Scientist: The target is the bacterial enzyme 4-hydroxythreonine-4-phosphate dehydrogenase, PdxA: MERKPVLGIFLGEAAGIGPELVAKVVADGTVYKYCRPVLIGDARVLALGQEIAGVDFQWDVISDPTEADWTTGNVPLLDLKNFNPEKLTMGTIDTASGYATGESLVTCMSLLKSGKIDGFVFAPLNKEAFKKGGWDIEDEHYLFAEQLGYEPPRVSWRVFYL

The starting design is an 87-residue minibinder: MDTMEQVREKTIKLMEKIEKAKSPEEAEKIVDDFDKKYGGQERYQLVIGTAYSANKIGKLLYDKSGSLNIYLGFVFVFLLLVLLYLQ

Modelled complex:
């Protein structure tokens, strides 16, 4: 079948640049040429990203990617309801935001393993790919492709900062 | 030395070439050629690194699914994120 892939687009960490970039991707509309996107994260975090980006679009909240409908004019959002950004200070390290990031990645991996999405992406823009350091690219490789044996330690996300 | 606007323009052209690739191996060669031409300039390192990472991960998705569309969609969405970051 030549249907476009169903790709999860994870919002990234709420205090980072991911929510703004995802909002820009949706508003641009080019993403629909290449995939059937399902946004994954907290709707309040997406709303913050939309506000920061200064763009306007609407989304349809779904509880499972199989409910997605790309003909409505609205992007499907799998609303994880897992992090309220109301008290967040942008650009800072936030333990609760880091924990929610790990929970969200576990959800993305589960959806990939069950075949409900064909892959998922997130804003990995300033890590080893940019600097060509090499060492974390192999870990991300295993996250996307291998359905066997590895879960990311959720606790270790507490201090990731760009 | 290229300007950031030139970097964005070259990134769009890279994406256009990859869109026409008929296999992950053809897309990898396109990235290799881009790296050869622009890899000496620091301003291209995010684009090049992301393209190699996206190709590597995308090939695993391709190997599992047999779908060029899954591979290309995955690579393009990553590069689109980079393109918008560079704005």
């Amino acid at each position: 079948m030549e249907r476009k892939p169903v790709l999860g687009i994870f919002l990234g960490e709420a205090a980072g640049i991911g929510p703004e970039l995802v909002a820009k991707v949706v508003a641009d509309g080019t993403v629909y040429k290449y995939c059937r996107p399902v946004l994954i994260g907290d709707a309040r975090v997406l709303a913050l990203g939309q506000e920061i980006a200064g763009v306007d679009f609407q989304w349809d909240v779904i509880s499972d990617p199989t409910e997605a409908d790309w003909t409505t004019g609205n992007v499907p959002l799998l609303d994880l309801k897992n992090f309220n950004p109301e008290k967040l200070t942008m650009g800072t390290i936030d333990t609760a935001s880091g924990y929610a990031t790990g929970e969200s990645l576990v959800t993305c991996m589960s959806l990939l393993k069950s075949g409900k999405i064909d892959g998922f992406v997130f804003a990995p823009l300033n890590k080893e790919a940019f600097k060509k350091g090499g060492w974390d690219i192999e870990d991300e490789h295993y996250l996307f492709a291998e359905q066997l044996g590895y879960e990311p330690p959720r606790v270790s996300w507490r201090v990731f900062y760009l | 030395m290229d300007t950031m606007e030139q970097v964005r323009e070259k990134t769009i052209k890279l994406m256009e070439k990859i869109e026409k690739a008929k296999s992950p191996e053809e897309a990898e060669k396109i990235v290799d050629d881009f790296d050869k031409k622009y890899g000496g300039q620091e301003r291209y390192q995010l684009v090049i690194g992301t393209a190699y990472s996206a190709n590597k991960i995308g090939k695993l998705l391709y190997d599992k699914s047999g779908s060029l569309n899954i591979y290309l969609g995955f690579v393009f969405v990553f590069l689109l994120l980079v393109l918008l970051y560079l704005q």

Where do they meet?

Colleague: Mostly along binder helix 4, whose V77, L80, L81 and neighbours cover a hydrophobic target patch including L7, L21, V25, V31 and V121. All structures and outcomes here are computed predictions, untested by experiment.

Scientist: With the start as our reference, what do D63K in helix 3 and L84F in helix 4 do?

Colleague: Predicted binding is greatly improved, making this mutant the reference. K63 reaches target Y150, where aspartate had no steady partner. F84 keeps leucine's contacts with target K24 and V25 and adds D28. The pose shifts too, moving binder L81 from target V25 to V121 and F122. Longer side chains plausibly cover more surface, but neither replacement can be credited alone.

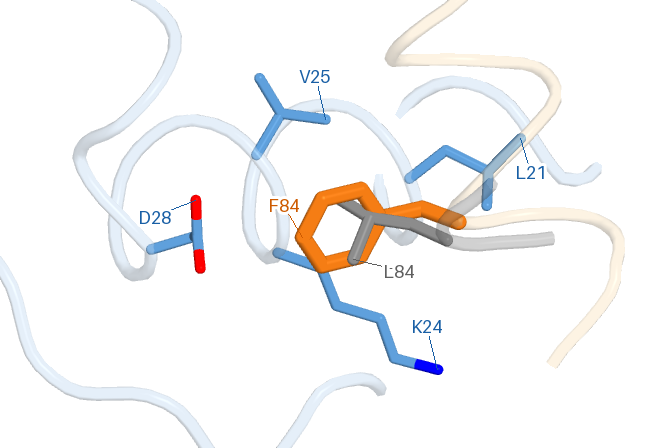
Binder L84F, with the old side chain gray, the new one orange, and target L21, K24, V25 and D28 blue. In every panel, a dashed line is a polar contact in that particular model; the text goes by what most predictions agree on, which may be fewer bonds.

Scientist: What about S53W with L81S?

Colleague: That comes out far behind in the prediction, with no reliable placement on the target. In the reference, S53 in helix 3 touches target W157, and L81 rests against target L21, V121 and F122. Tryptophan may crowd the first spot, while serine may leave the second poorly filled.

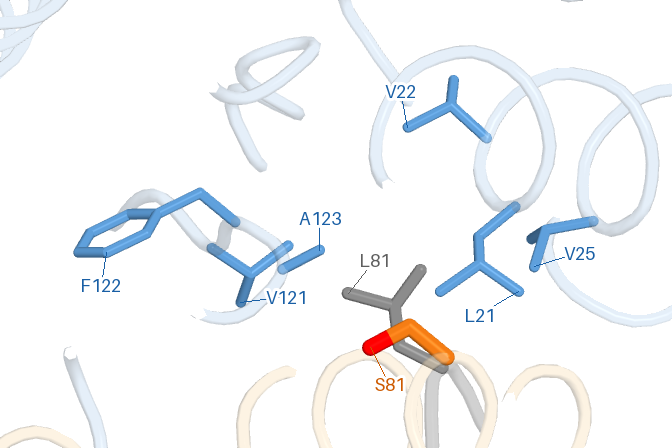
Binder L81S with target L21, V25, V121 and F122.

Scientist: And S53L alone?

Colleague: Predicted binding is sharply reduced, and the pose is again uncertain. This single replacement suggests that the space beside target W157 suits a small, polar serine better than a bulky hydrophobe.

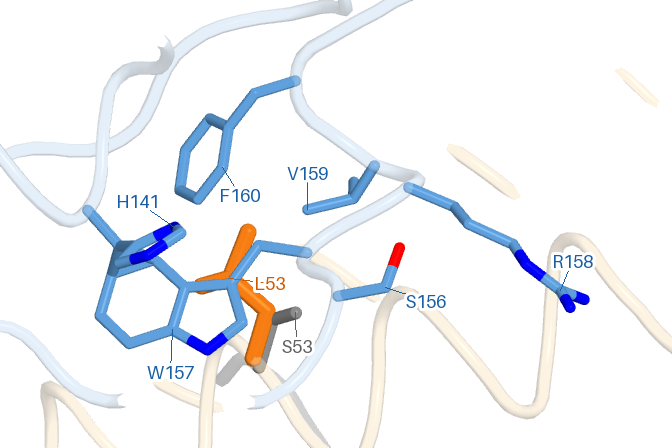
Binder S53L laid onto the reference pose, with target H141, W157 and F160.

Scientist: How do G73F and F74I fare in helix 4?

Colleague: They fall far behind in the prediction, without a trustworthy pose. Binder G73 only grazes target P5, L7 and Y34, while F74 lies against target F120 and V121. A ring may not fit where glycine sits, though isoleucine could share the blame.

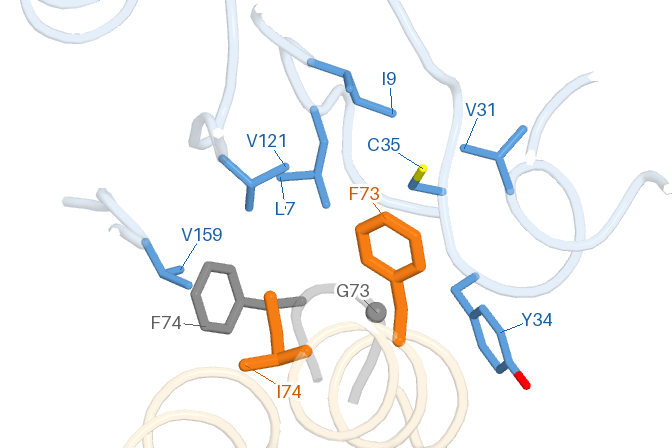
Binder G73F and F74I with target L7, Y34 and V121.

Scientist: What does Y85N do, farther along that helix?

Colleague: Predicted binding is essentially unchanged, so the reference stays. Asparagine keeps tyrosine's contact with target L21 but loses I17. Binder K64 also loses its hydrogen bond to the target's L112 backbone. Neither the ring nor that bond appears essential.

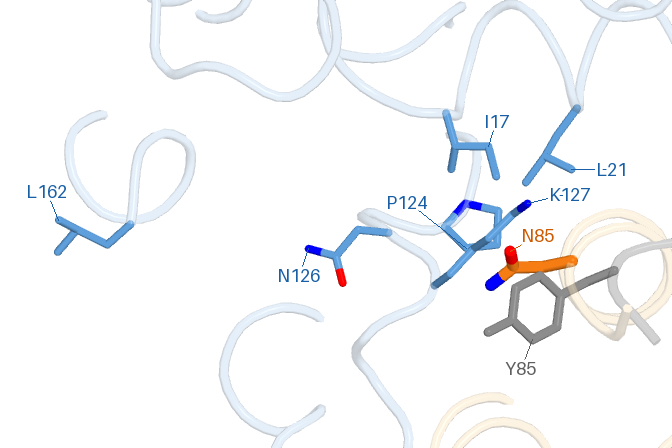
Binder Y85N with target I17, L21 and L162.

Scientist: And K64V with F74Y?

Colleague: Predicted binding is strongly reduced. Valine, in helix 3, trades that hydrogen bond for contact with target L148. Y74 keeps target V121 but leaves F120. Its added hydroxyl may be awkward to accommodate, but the two effects cannot be separated.

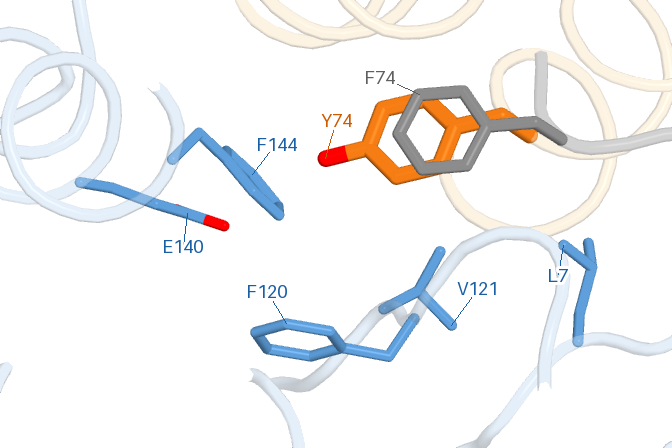
Binder F74Y with target L7, F120 and V121.

Scientist: What happens with L61F in helix 3?

Colleague: This mutant comes out behind in the prediction. Phenylalanine retains leucine's contacts with target L112 and G119 and adds L148, but binder V77 loses target L7, and binder L81 loses target V121. The larger ring may gain local contact by disturbing the neighbouring helix.

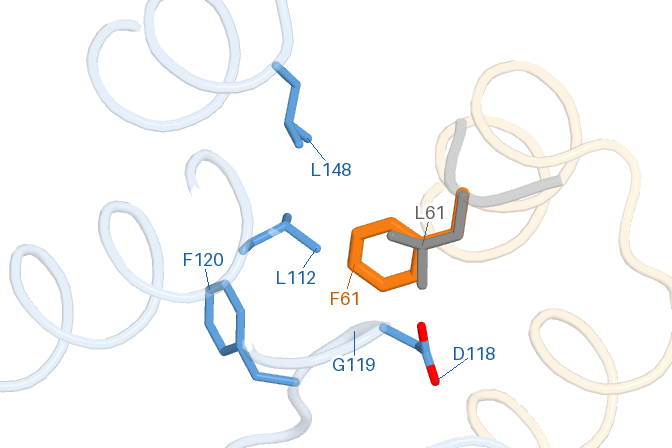
Binder L61F with target L112, G119 and L148.

Scientist: How about I57F with G73A?

Colleague: Predicted binding is improved, and both enter the reference. In helix 3, F57 keeps isoleucine's contacts with target F144 and W157 and adds L148 and Y150, a suitably aromatic, hydrophobic setting. A73 settles against target P5 and Y34, which glycine only brushed, so its methyl may fill a small gap. Either or both could account for the gain.

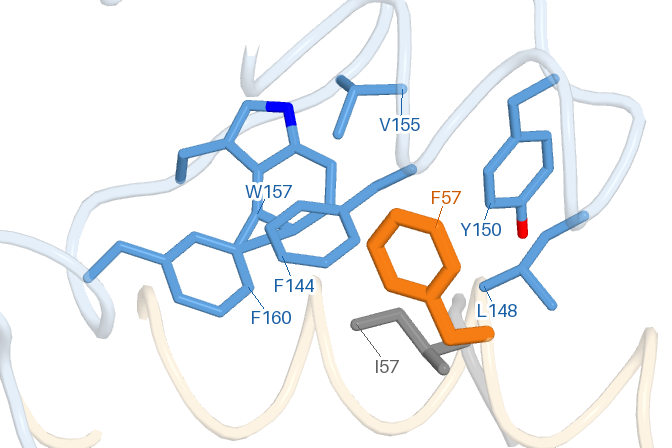
Binder I57F with target F144, L148, Y150 and W157.

Scientist: And L61R together with A73L?

Colleague: The prediction puts them far behind and yields no dependable pose. Arginine brings charge where leucine met target L112 and G119, and L73 may overfill alanine's space by target P5 and Y34. That would fit the G73F mutant, though both involve a second replacement.

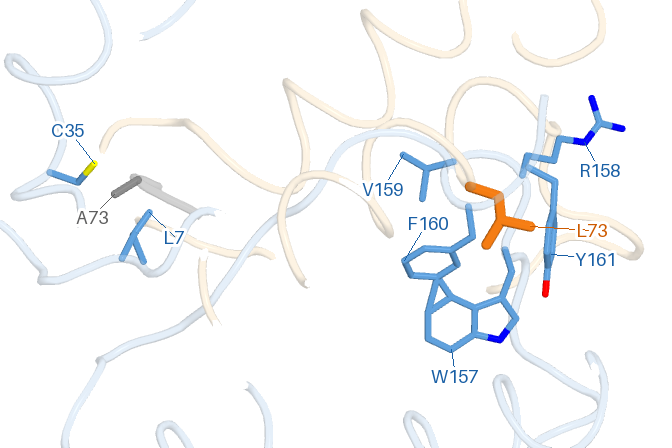
Binder A73L laid onto the reference pose, with target L7, C35 and W157.

Scientist: What about L60F in helix 3 and N69W in helix 4?

Colleague: Predicted binding is greatly reduced. F60 keeps target Y150 but loses L148. W69 gives up asparagine's hydrogen bond to target E2 and lies along M1, K4 and P5. That largely polar end of the target may offer a big ring little burial, although F60 could also be responsible.

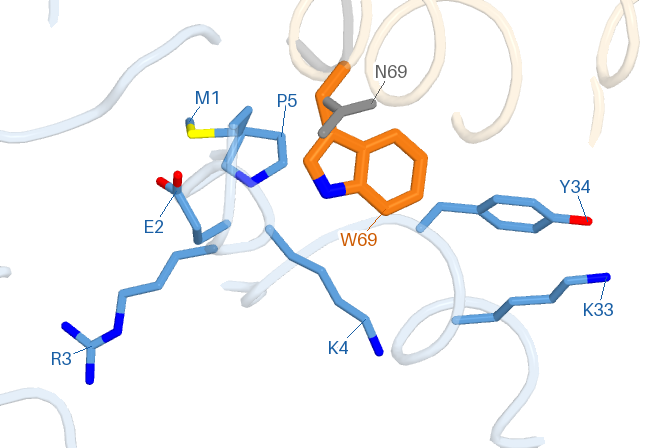
Binder N69W with target M1, E2, K4 and P5.

Scientist: How does F76L fare in helix 4?

Colleague: It comes out ahead in the prediction and becomes the reference. Both side chains touch target Y34, but with leucine, binder M15 and V77 also reach that tyrosine, and binder L80 meets target T30. Some contacts disappear, including binder A73 with target Y34. The smaller side chain seems to let its neighbours settle better overall.

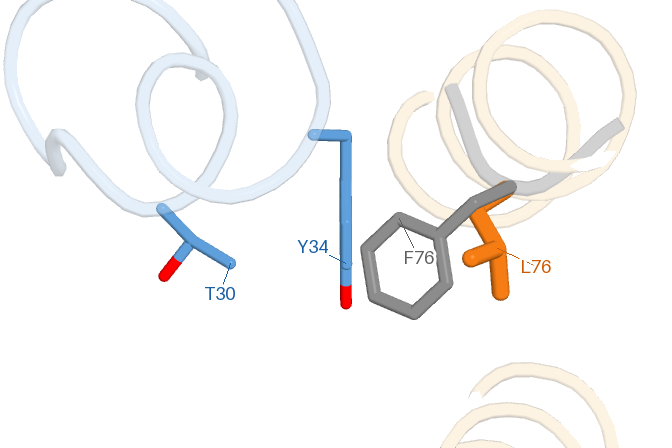
Binder F76L with target T30 and Y34.

Scientist: What if N69W is paired with I70Y?

Colleague: Predicted binding is reduced. Where asparagine touches only target P5, tryptophan also spans E2, R3 and K4. Y70 keeps isoleucine's partners, target P5 and D118. Meanwhile binder L61, F74 and L81 lose target L112, F120 and L21, respectively, so bulk at this edge may loosen the central packing.

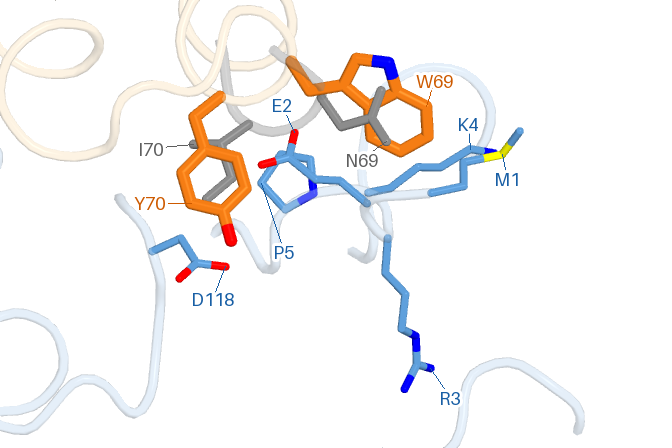
Binder N69W and I70Y with target E2, R3, K4, P5 and D118.

Scientist: And L60R with I70M?

Colleague: That pair comes out behind in the prediction. R60 engages target L148 and Y150, which leucine only skims, and M70 adds target G119 to P5 and D118. Binder L61 and F74 again lose target L112 and F120, though the contacts do not clearly explain the decline.

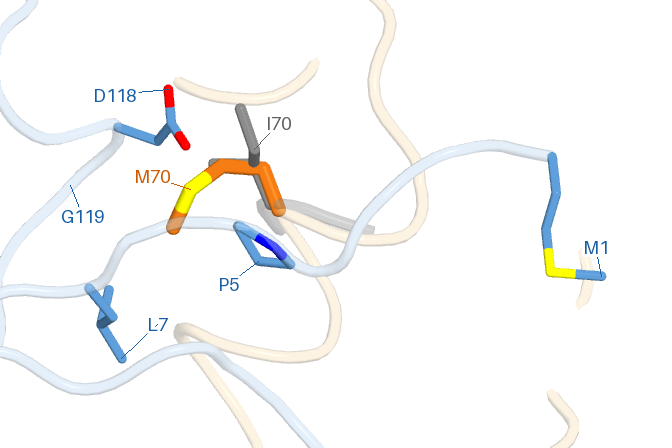
Binder I70M with target P5, D118 and G119.

Scientist: What do E19S in helix 1 and F74D do?

Colleague: Predicted binding stays about level, and neither is kept. Serine loses glutamate's salt bridge to target K33. Aspartate replaces the ring's packing against target F120 and V121 with a hydrogen bond to the F120 backbone, while binder F57 gains contact with that residue. These gains may offset the losses.

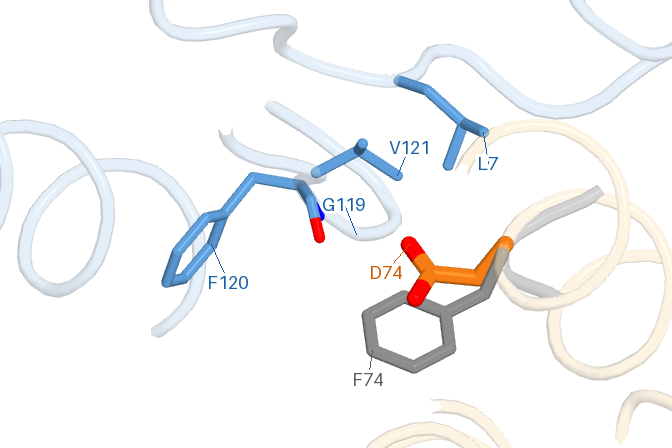
Binder F74D with target G119, F120 and V121.

Scientist: And L60V with N69E?

Colleague: Predicted binding is roughly unchanged, so the reference stands. V60 rests on target Y150, which leucine grazed, and E69 touches target P5 as asparagine did. Both positions seem to tolerate these modestly sized side chains.

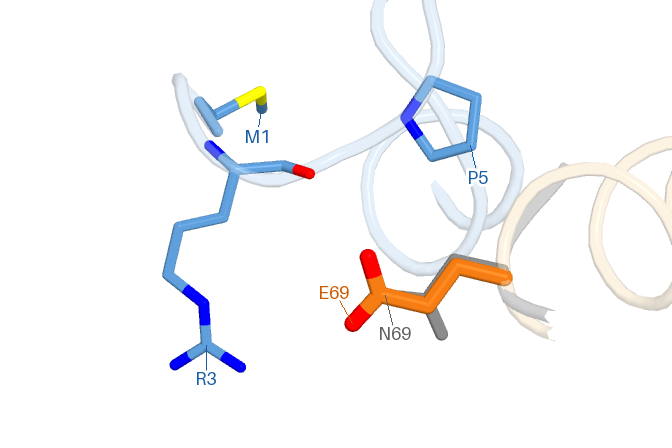
Binder N69E with target M1, R3 and P5.

Scientist: Which design is best overall?

Colleague: The one carrying I57F, D63K, G73A, F76L and L84F, which comes out far ahead of the start in the prediction, with a confidently modelled interface: MDTMEQVREKTIKLMEKIEKAKSPEEAEKIVDDFDKKYGGQERYQLVIGTAYSANKFGKLLYKKSGSLNIYLAFVLVFLLLVLFYLQ

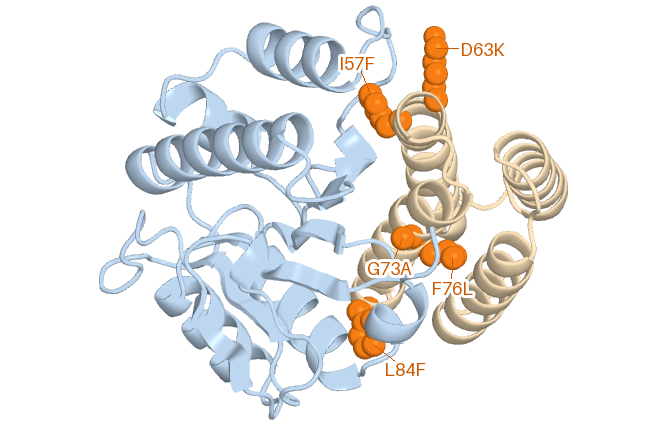
The final complex, with the target pale blue, the binder pale orange, and side chains differing from the start as orange spheres.

Scientist: So what does this target want from a binder?

Colleague: The predictions favor a hydrophobic face on binder helix 4, with V77, F78, L80 and L81 covering the patch around target L21, V31 and V121, and leucine rather than phenylalanine at 76 beside target Y34. They also favor two binder pairs: aromatic F84 with long K63, and aromatic F57 with small A73.

In the binder, they favor keeping serine at 53 and leucine at 61, where larger replacements do worse on their own. Paired mutants caution, less directly, against bulk at 73, large side chains at 60, 69 and 70, and serine at 81. Position 85 tolerates asparagine, and 74 appears to accept either phenylalanine packing or an aspartate hydrogen bond. Extra contacts seem to help only when the rest of the interface still fits.